The target was a polymerase beta nucleotidyltransferase domain-containing protein, possibly just one domain of it: MNAVNLVRIKKIDDELIDYIARLVTEVIAPEKIIVFGSYAYGTPGKESDIDILVIVKESSLPRYKRSIPLYKELSGILIPKDLLVYTEDEIDEWSEVPQSFITTICKKGRVIYEKDKA

The starting binder was a nanobody (VHH): QVKLEESGGGSVQTGGSLRLTCAASGRTSSILAVGWFRQAPGKEREFVSGINLSVDRTGYADSVKGRFTISRDNAKNTVDLQMNSLKPEDTAIYYCAARNFAFGIDKAEKYDYWGQGTQVTVSS

Co-folded model of the target and the binder:
């Protein structure tokens, strides 16, 4: 992702989101990637942020450190980003809590990548 | 693994109709996009139609817009391509393809799973 690509990124569109999903799969081993926020729920028009939940099988890192390599890889994209990385166990733990932030993302967000299950 | 099987191909005259079905089996829960592609002899495989299963959005090649309709049936785990007003230039082997990403439905190189293809022949 170079200066030419930065000039072409004037709004969030499907091609950008697909590109981001592919980069995420190259950096981290996701089970699922979900876009949420204004791009997922918004009306036709401008989306100002990229909001992505990445679900991984497991992690030895505290939650706040898991997204660091993603921010580094995506730094060439100058649109503001909110990148969350949760484990499957953390998702399951919240799944029975009504209207939790994570449960809402899983219900209303749009799945943009899902790993093949063995 | 995901397995894809096309059906519904055959021979029709110009102006006729065919309905192609892509049936998916195996571990299909991870499939987020399905596309139909076609290849005539001596030509590159080209996009015909696709569906983003995550947001239920469809796309069509310009050459088939208004004549072809893609749809899905979640109960049967199939994706159909209704082809109306067929022309000799629609003659090709038609392939169903699937991928784990919701977007990029019109790029053959992005698809991981492919059916064996079904022949469609449109005579004058």
């Amino acid at each position: 992702m170079n200066a030419v690509n930065l000039v072409r990124i004037k709004k969030i569109d499907d091609e950008l989101i697909d590109y981001i999903a592919r980069l995420v799969t190259e950096v981290i081993a996701p089970e699922k990637i979900i876009v949420f926020g204004s791009y997922a729920y918004g009306t036709p028009g401008k989306e100002s942020d990229i909001d992505i939940l990445v679900i991984v099988k497991e992690s030895s890192l505290p939650r706040y450190k898991r997204s660091i390599p993603l921010y580094k890889e995506l730094s060439g994209i100058l649109i503001p980003k909110d990148l969350l990385v949760y484990t499957e166990d953390e998702i399951d733990e919240w799944s029975e809590v009504p209207q939790s932030f994570i449960t809402t993302i899983c219900k209303k967000g749009r799945v943009i990548y899902e790993k093949d299950k063995a | 693994q995901v397995k894809l099987e096309e059906s519904g191909g055959g021979s029709v005259q110009t102006g006729g109709s065919l309905r192609l079905t892509c049936a998916a089996s195996g571990r299909t829960s991870s499939i987020l996009a399905v596309g139909w592609f076609r290849q005539a002899p001596g030509k590159e495989r080209e996009f015909v139609s696709g569906i983003n299963l995550s947001v239920d959005r469809t796309g069509y090649a310009d050459s088939v817009k208004g004549r072809f309709t893609i749809s899905r049936d979640n109960a049967k785990n199939t994706v159909d391509l209704q082809m109306n007003s067929l022309k000799p230039e629609d003659t090709a082997i038609y392939y169903c393809a699937a991928r784990n990403f919701a977007f990029g439905i019109d790029k053959a190189e992005k698809y991981d799973y492919w059916g064996q293809g079904t022949q469609v022949t449109v005579s004058s």

Residues are numbered sequentially along each chain, not by an antibody scheme. Every structure and binding effect described here was inferred by computation, and none was observed in an experiment.

The site had three parts. A helical face of the target presented the acidic D14, E15 and D18 alongside I17, A21, R22 and T25. A strand ran from R110 to E114, with the hydrophobic V111, I112 and Y113 in its middle, and a tail continued from K115 to A118. The nanobody's CDR3 spanned helix and strand, CDR1 met the strand and tail, and CDR2 reached the start of the strand and D14. Each mutant was built on the incumbent, the best design up to that point, and compared with it.

## Mutant 1: R27K/S54L

According to the prediction, the R27K/S54L variant bound the target far worse than the incumbent, which was still the starting design. In CDR1, R27 had lain against the target's K117 and A118 and hydrogen-bonded to their backbone. In CDR2, S54 had made a hydrogen bond to the backbone of the target's V111. The mutant could not be placed on the target with confidence. Lysine keeps arginine's charge but offers fewer hydrogen-bond donors, and leucine is bulkier than serine and has no hydroxyl, so either edit could have been responsible.

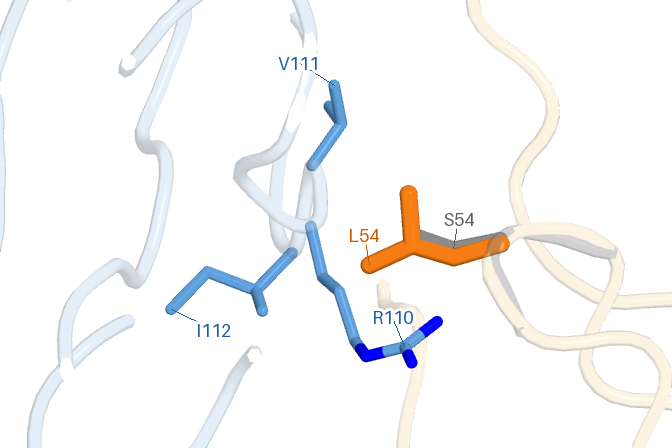
S54L, with the variant laid onto the earlier design's pose, showing the old side chain in gray, the new one in orange and target residues R110, V111 and I112 in blue. The close-ups each come from a single predicted structure, whose polar contacts are dashed; the text goes by what most predictions agree on, which may be fewer bonds.

## Mutant 2: F103Y

By the model's reckoning, the F103Y variant was a stronger binder than the incumbent, and it took over. F103, in CDR3, had rested between helix and strand against the target's D14, I17, D18 and I112, and tyrosine touched the same residues, so the contacts did not explain the gain. Plausibly, a ring with a polar tip suited a spot where isoleucines are bordered by charged side chains.

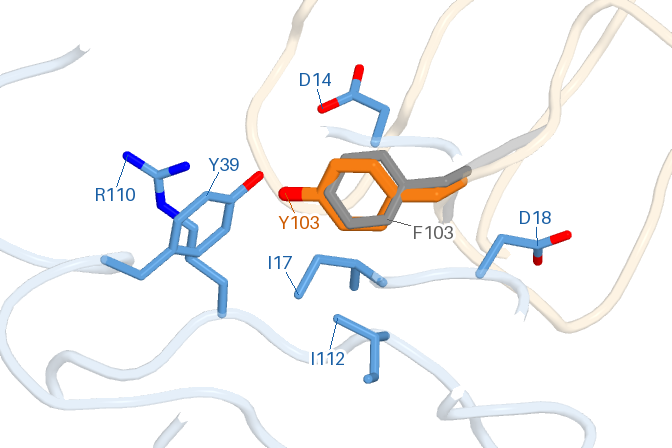
F103Y among target residues D14, I17, D18, Y39, R110 and I112.

## Mutant 3: V55G/N100R

Per the model, V55G/N100R impaired recognition of the target, and the incumbent stayed. V55, in CDR2, had leaned on the target's R110, whereas glycine made no lasting contact. N100, in CDR3, had touched the target's Y113 and held the backbone of E114 through both its main chain and its side chain. Arginine kept the main-chain bond and lay against Y113 and D116, but gave up the side-chain bond.

Elsewhere, the binder's S54 lost its bond to V111, while its D56 gained a salt bridge with the target's R110, its S30 settled against D116 and its R57 against D14. The new contacts apparently did not repay a looser hold on the strand's backbone, though the two edits' shares could not be separated.

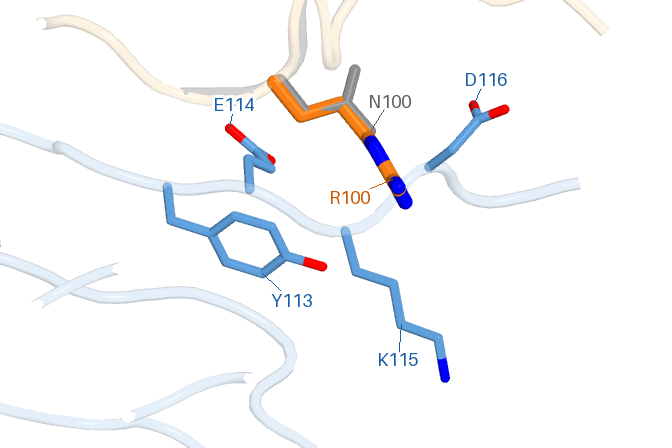
N100R beside target residues Y113, E114, K115 and D116.

## Mutant 4: N100L

With N100L alone, predicted binding was far weaker than the incumbent's, and no reliable binding arrangement emerged. Leucine is about the size of asparagine and might still cover the target's Y113, but its side chain cannot hydrogen-bond to the backbone of E114. That suggested the amide mattered more than the bulk.

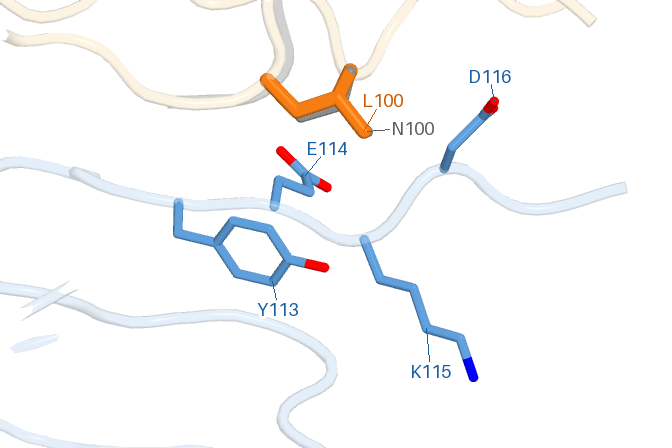
N100L with the target's Y113 through D116.

## Mutant 5: Y103R

Bearing the Y103R substitution, the binder was predicted to bind much less strongly, and its position on the target became uncertain. Arginine might seem a natural partner for the target's D14 and D18, but the tyrosine had also covered I17 and I112. A flexible, charged chain was probably a poor replacement for a ring on that hydrophobic floor.

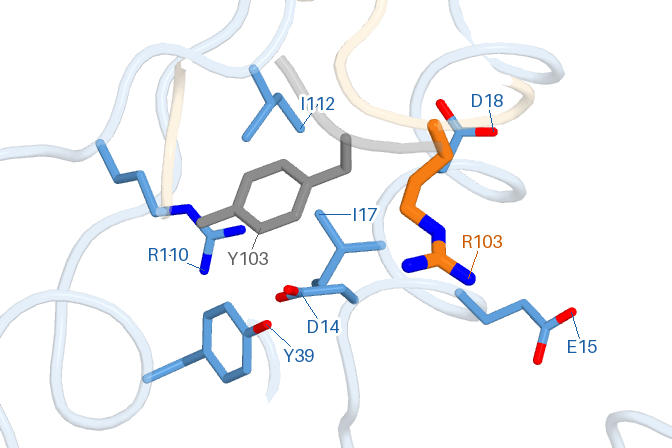
Y103R near target residues D14, E15, I17, D18, Y39, R110 and I112.

## Mutant 6: L32S

According to the prediction, the L32S variant bound far worse than the incumbent. L32, in CDR1, had lain across the target's V111, I112 and Y113, and with serine there the model found no dependable complex. A small polar side chain would leave much of that greasy stretch uncovered, which likely accounted for the loss.

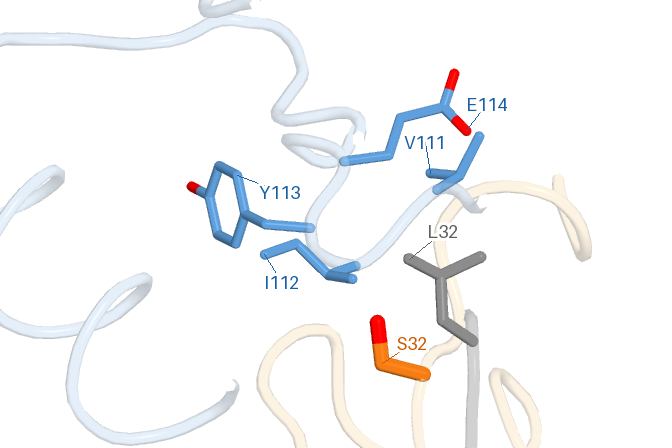
L32S opposite the target's V111, I112, Y113 and E114.

## Mutant 7: N100K

By the model's reckoning, the N100K variant was a much weaker binder than the incumbent, with no trustworthy placement. The target's acidic E114 and D116 were nearby, but asparagine's bond had been to the backbone of E114, and a long lysine probably could not reproduce that short-range geometry. Arginine had lost the same bond in mutant 3 yet stayed docked, perhaps helped by its contacts with Y113 and D116, although a second edit clouded that comparison.

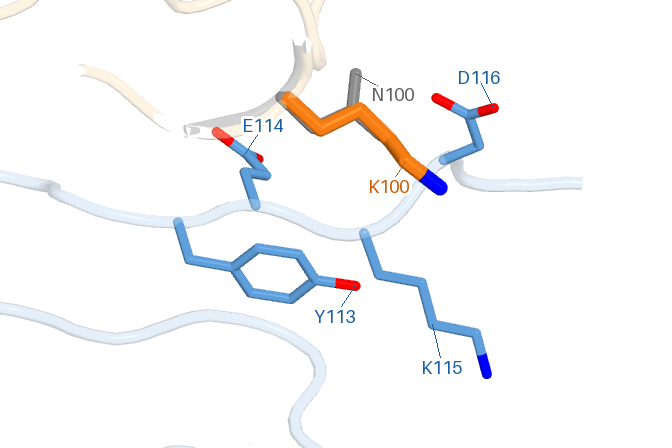
N100K next to target residues Y113, E114, K115 and D116.

## Mutant 8: S54T

Per the model, S54T severely impaired recognition of the target. Serine had bonded to the backbone of the target's V111, and although threonine retains a hydroxyl, the mutant had no well-defined bound position. The added methyl group may have crowded the strand or turned the hydroxyl away. Limited room would also fit the result with leucine in mutant 1.

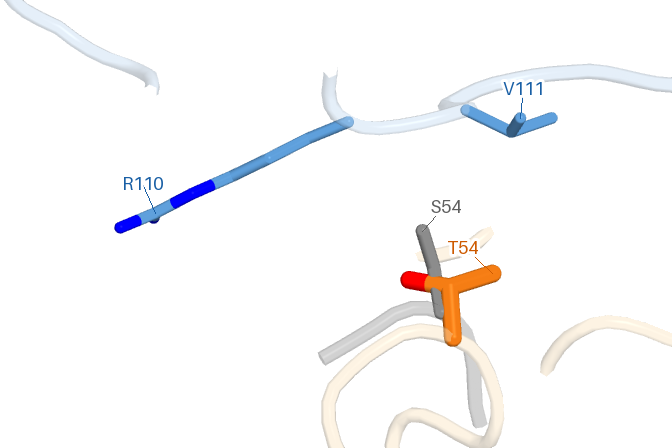
S54T beside the target's R110 and V111.

## Mutant 9: Y103W

Set against the incumbent, the Y103W variant was computed to bind far more weakly. The model could no longer settle on a complex, so the tyrosine's contacts with the target's D14, I17, D18 and I112 had no clear counterpart. Being aromatic was evidently not enough, and tryptophan's double ring may have been too wide for the space between helix and strand.

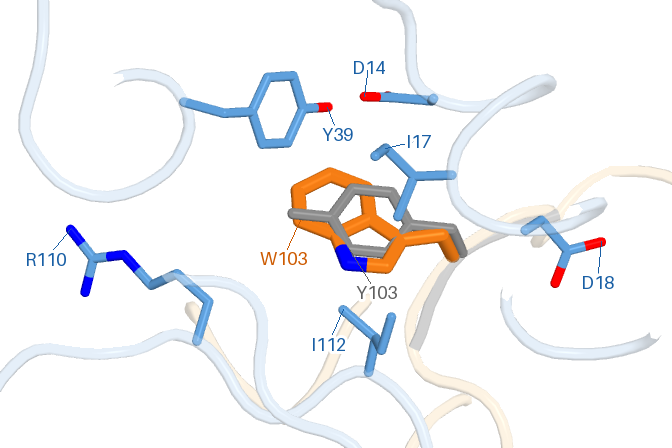
Y103W among target residues D14, I17, D18, Y39, R110 and I112.

## Mutant 10: Y103K

Bearing the Y103K substitution, the binder was expected to hold the target much less strongly, and it could not be docked convincingly. Like arginine, lysine offered a positive charge to the target's D14 and D18 while removing the ring from I17 and I112. Together, the two results suggested that shape and hydrophobic cover outweighed charge pairing here.

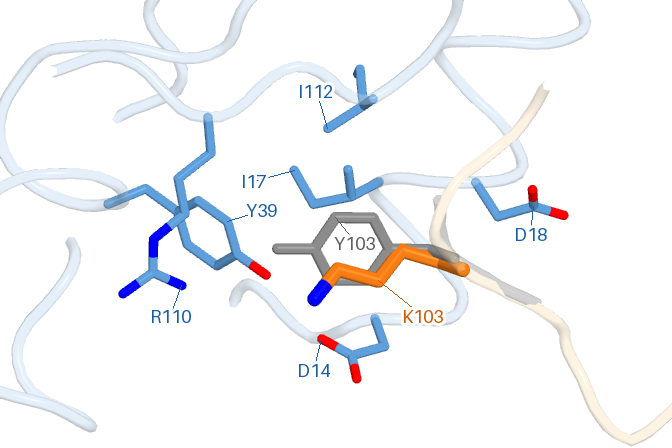
Y103K with the target's D14, I17, D18, Y39, R110 and I112.

## Mutant 11: S54T/N100R

According to the prediction, the S54T/N100R variant bound far worse than the incumbent, again without a credible placement. Both edits altered side chains that had bonded to the target's backbone, at V111 and E114 respectively. S54T alone had already produced a loss of this kind, so the mutant said little about N100R beyond its providing no rescue.

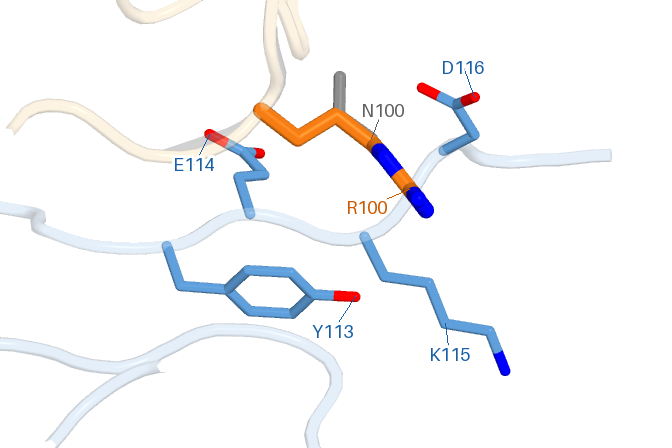
N100R near the target's Y113 through D116.

## Mutant 12: V55E

By the model's reckoning, the V55E variant was a stronger binder, and it became the incumbent, carrying Y103 with it. Valine had merely touched the target's R110. Glutamate preserved that contact and added a salt bridge. The gain probably came from its doing both jobs, with its methylene groups lying along the arginine and its carboxylate meeting the charge.

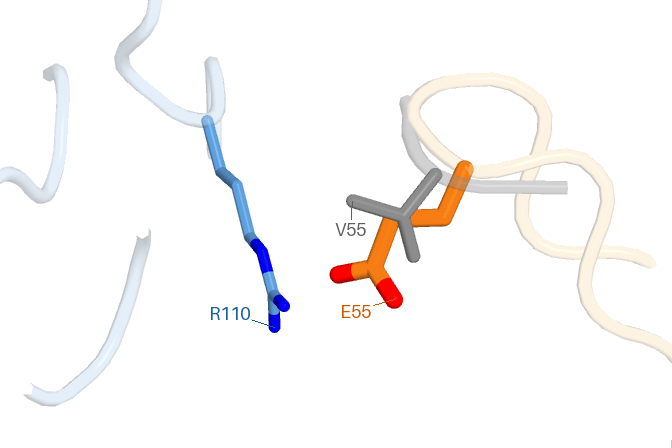
V55E facing the target's R110.

## Mutant 13: S30T/F101L

Per the model, S30T/F101L greatly weakened recognition of the target, leaving the bound arrangement unresolved. S30, in CDR1, had sat against the target's E114. F101, in CDR3, had covered A21, R22 and T25 on the target's helix together with Y113 on its strand. Leucine may have been too small to bridge that patch, or threonine's methyl may have crowded E114, but neither edit was tested alone.

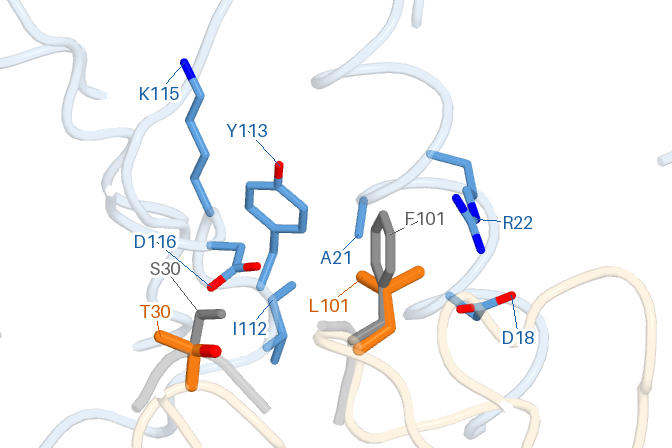
F101L and S30T with target residues D18, A21, R22, I112, Y113, K115 and D116.

## Mutant 14: N100G

Compared with the incumbent, the N100G variant bound far more weakly in the model, which gave it no firm position. Glycine could in principle keep the main-chain bond to the target's E114, but it has no side chain to bond there or to touch Y113, and it may have loosened CDR3. Every replacement tried at this position had lacked asparagine's short amide, the likeliest common thread.

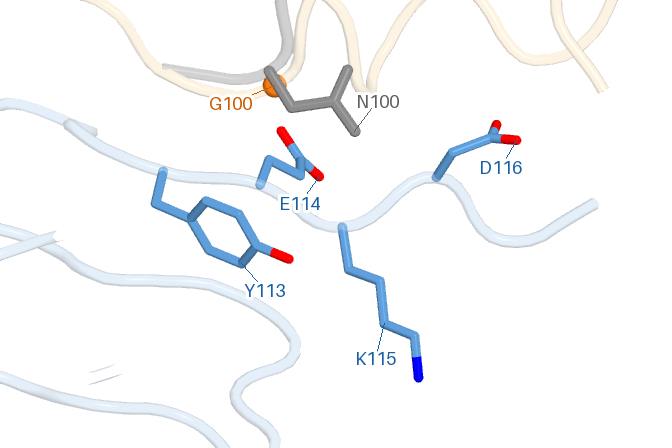
N100G beside target residues Y113, E114, K115 and D116.

## Mutant 15: Y103F

Bearing the Y103F substitution, the binder was predicted to bind less strongly than the incumbent. This reversed the edit of mutant 2, now with E55 present. Phenylalanine kept the contacts with the target's D14, I17, D18 and I112 and also reached its R110, while the binder's L32 picked up E114. These added contacts did not explain the decline, but the hydroxyl had now been favored in two backgrounds.

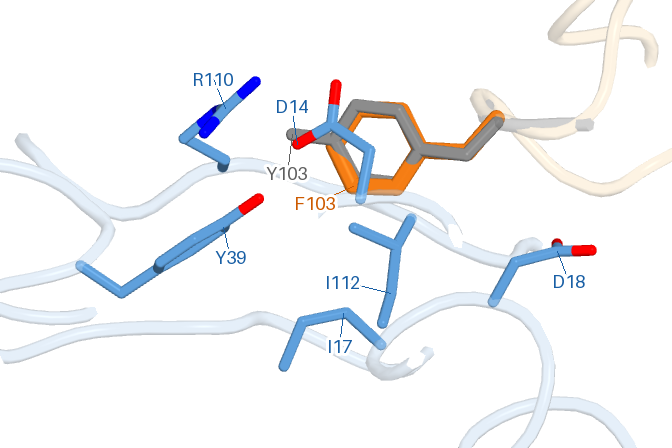
Y103F among the target's D14, I17, D18, Y39, R110 and I112.

## Mutant 16: K110R/Y113R

According to the prediction, the K110R/Y113R variant bound far better than the incumbent, and it took its place. Both edits were in the binder's CDR3, at positions that happen to share numbers with target residues. The binder's K110 had formed salt bridges with the target's E15 and D18. Arginine kept them and also lay against the target's R22, despite their like charges. At binder position 113, tyrosine's hydrogen bond to the target's D116 became a salt bridge, and elsewhere Y103 gained contact with the target's R110.

Arginine's flat, charged head pairs well with carboxylates and can stack on another arginine, so either edit could have helped, and neither could be credited alone.

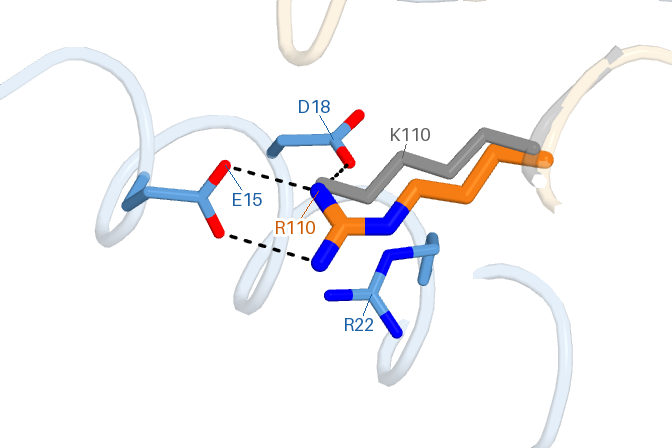
K110R with target residues E15, D18 and R22.

## Mutant 17: R57W

By the model's reckoning, the R57W variant was a much weaker binder than the incumbent. R57, in CDR2, had formed a salt bridge with the target's D14, which tryptophan only grazed. The binder's R27 also lost its bond to the backbone of K117, and Y103 lost contact with the target's R110. A bulky neutral ring presumably could not replace the charge pair, and the other losses hinted at a wider shift in the interface.

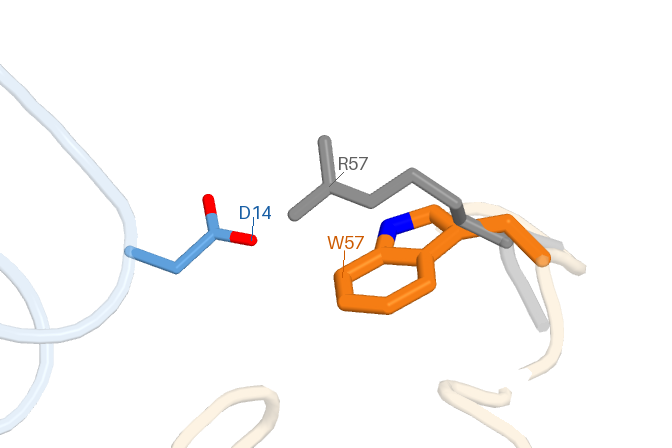
R57W beside the target's D14.

## What the target wanted

The best design was mutant 16, which carried V55E/F103Y/K110R/Y113R and was predicted to bind far better than the start: QVKLEESGGGSVQTGGSLRLTCAASGRTSSILAVGWFRQAPGKEREFVSGINLSEDRTGYADSVKGRFTISRDNAKNTVDLQMNSLKPEDTAIYYCAARNFAYGIDKAERYDRWGQGTQVTVSS

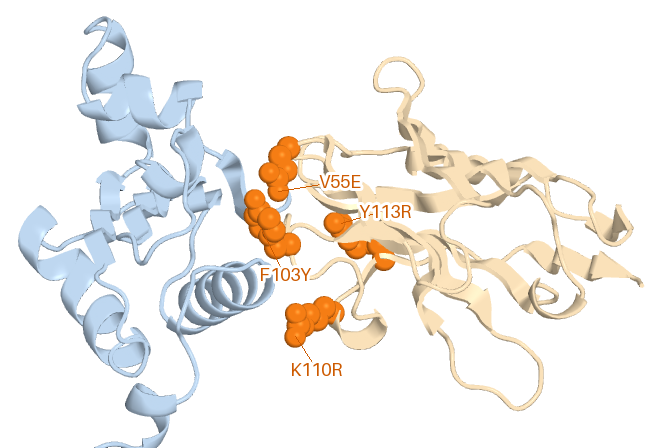
The whole final complex, with the target in pale blue, the binder in pale orange and the side chains that differ from the start as orange spheres.

Its interface was modelled with confidence, and Y103 now also hydrogen-bonded to the target's R110, a possible role for the hydroxyl.

The predictions favored a close fit along the target's strand. On the binder, that meant serine at 54 for the backbone of V111, asparagine at 100 for the backbone of E114, and leucine at 32 over V111 to Y113, with the main chains of N100 and A102 pairing with the strand. Between helix and strand, position 103 did best with tyrosine, followed by phenylalanine. The binder's F101, R27 and S30 also held the interface, but were only changed alongside other edits, so their individual needs remained uncertain.

Around that core, the predictions favored complementary charges: glutamate at binder position 55 for the target's R110, arginine at 57 for D14, and arginines at 110 and 113, tested as a pair, for E15, D18 and D116. They argued against enlarging S54, replacing N100, making position 32 small and polar, putting tryptophan or a positive charge at 103, and trading the salt bridge at 57 for bulk. New charges were best placed where they extended an existing contact without sacrificing a backbone hydrogen bond or hydrophobic cover.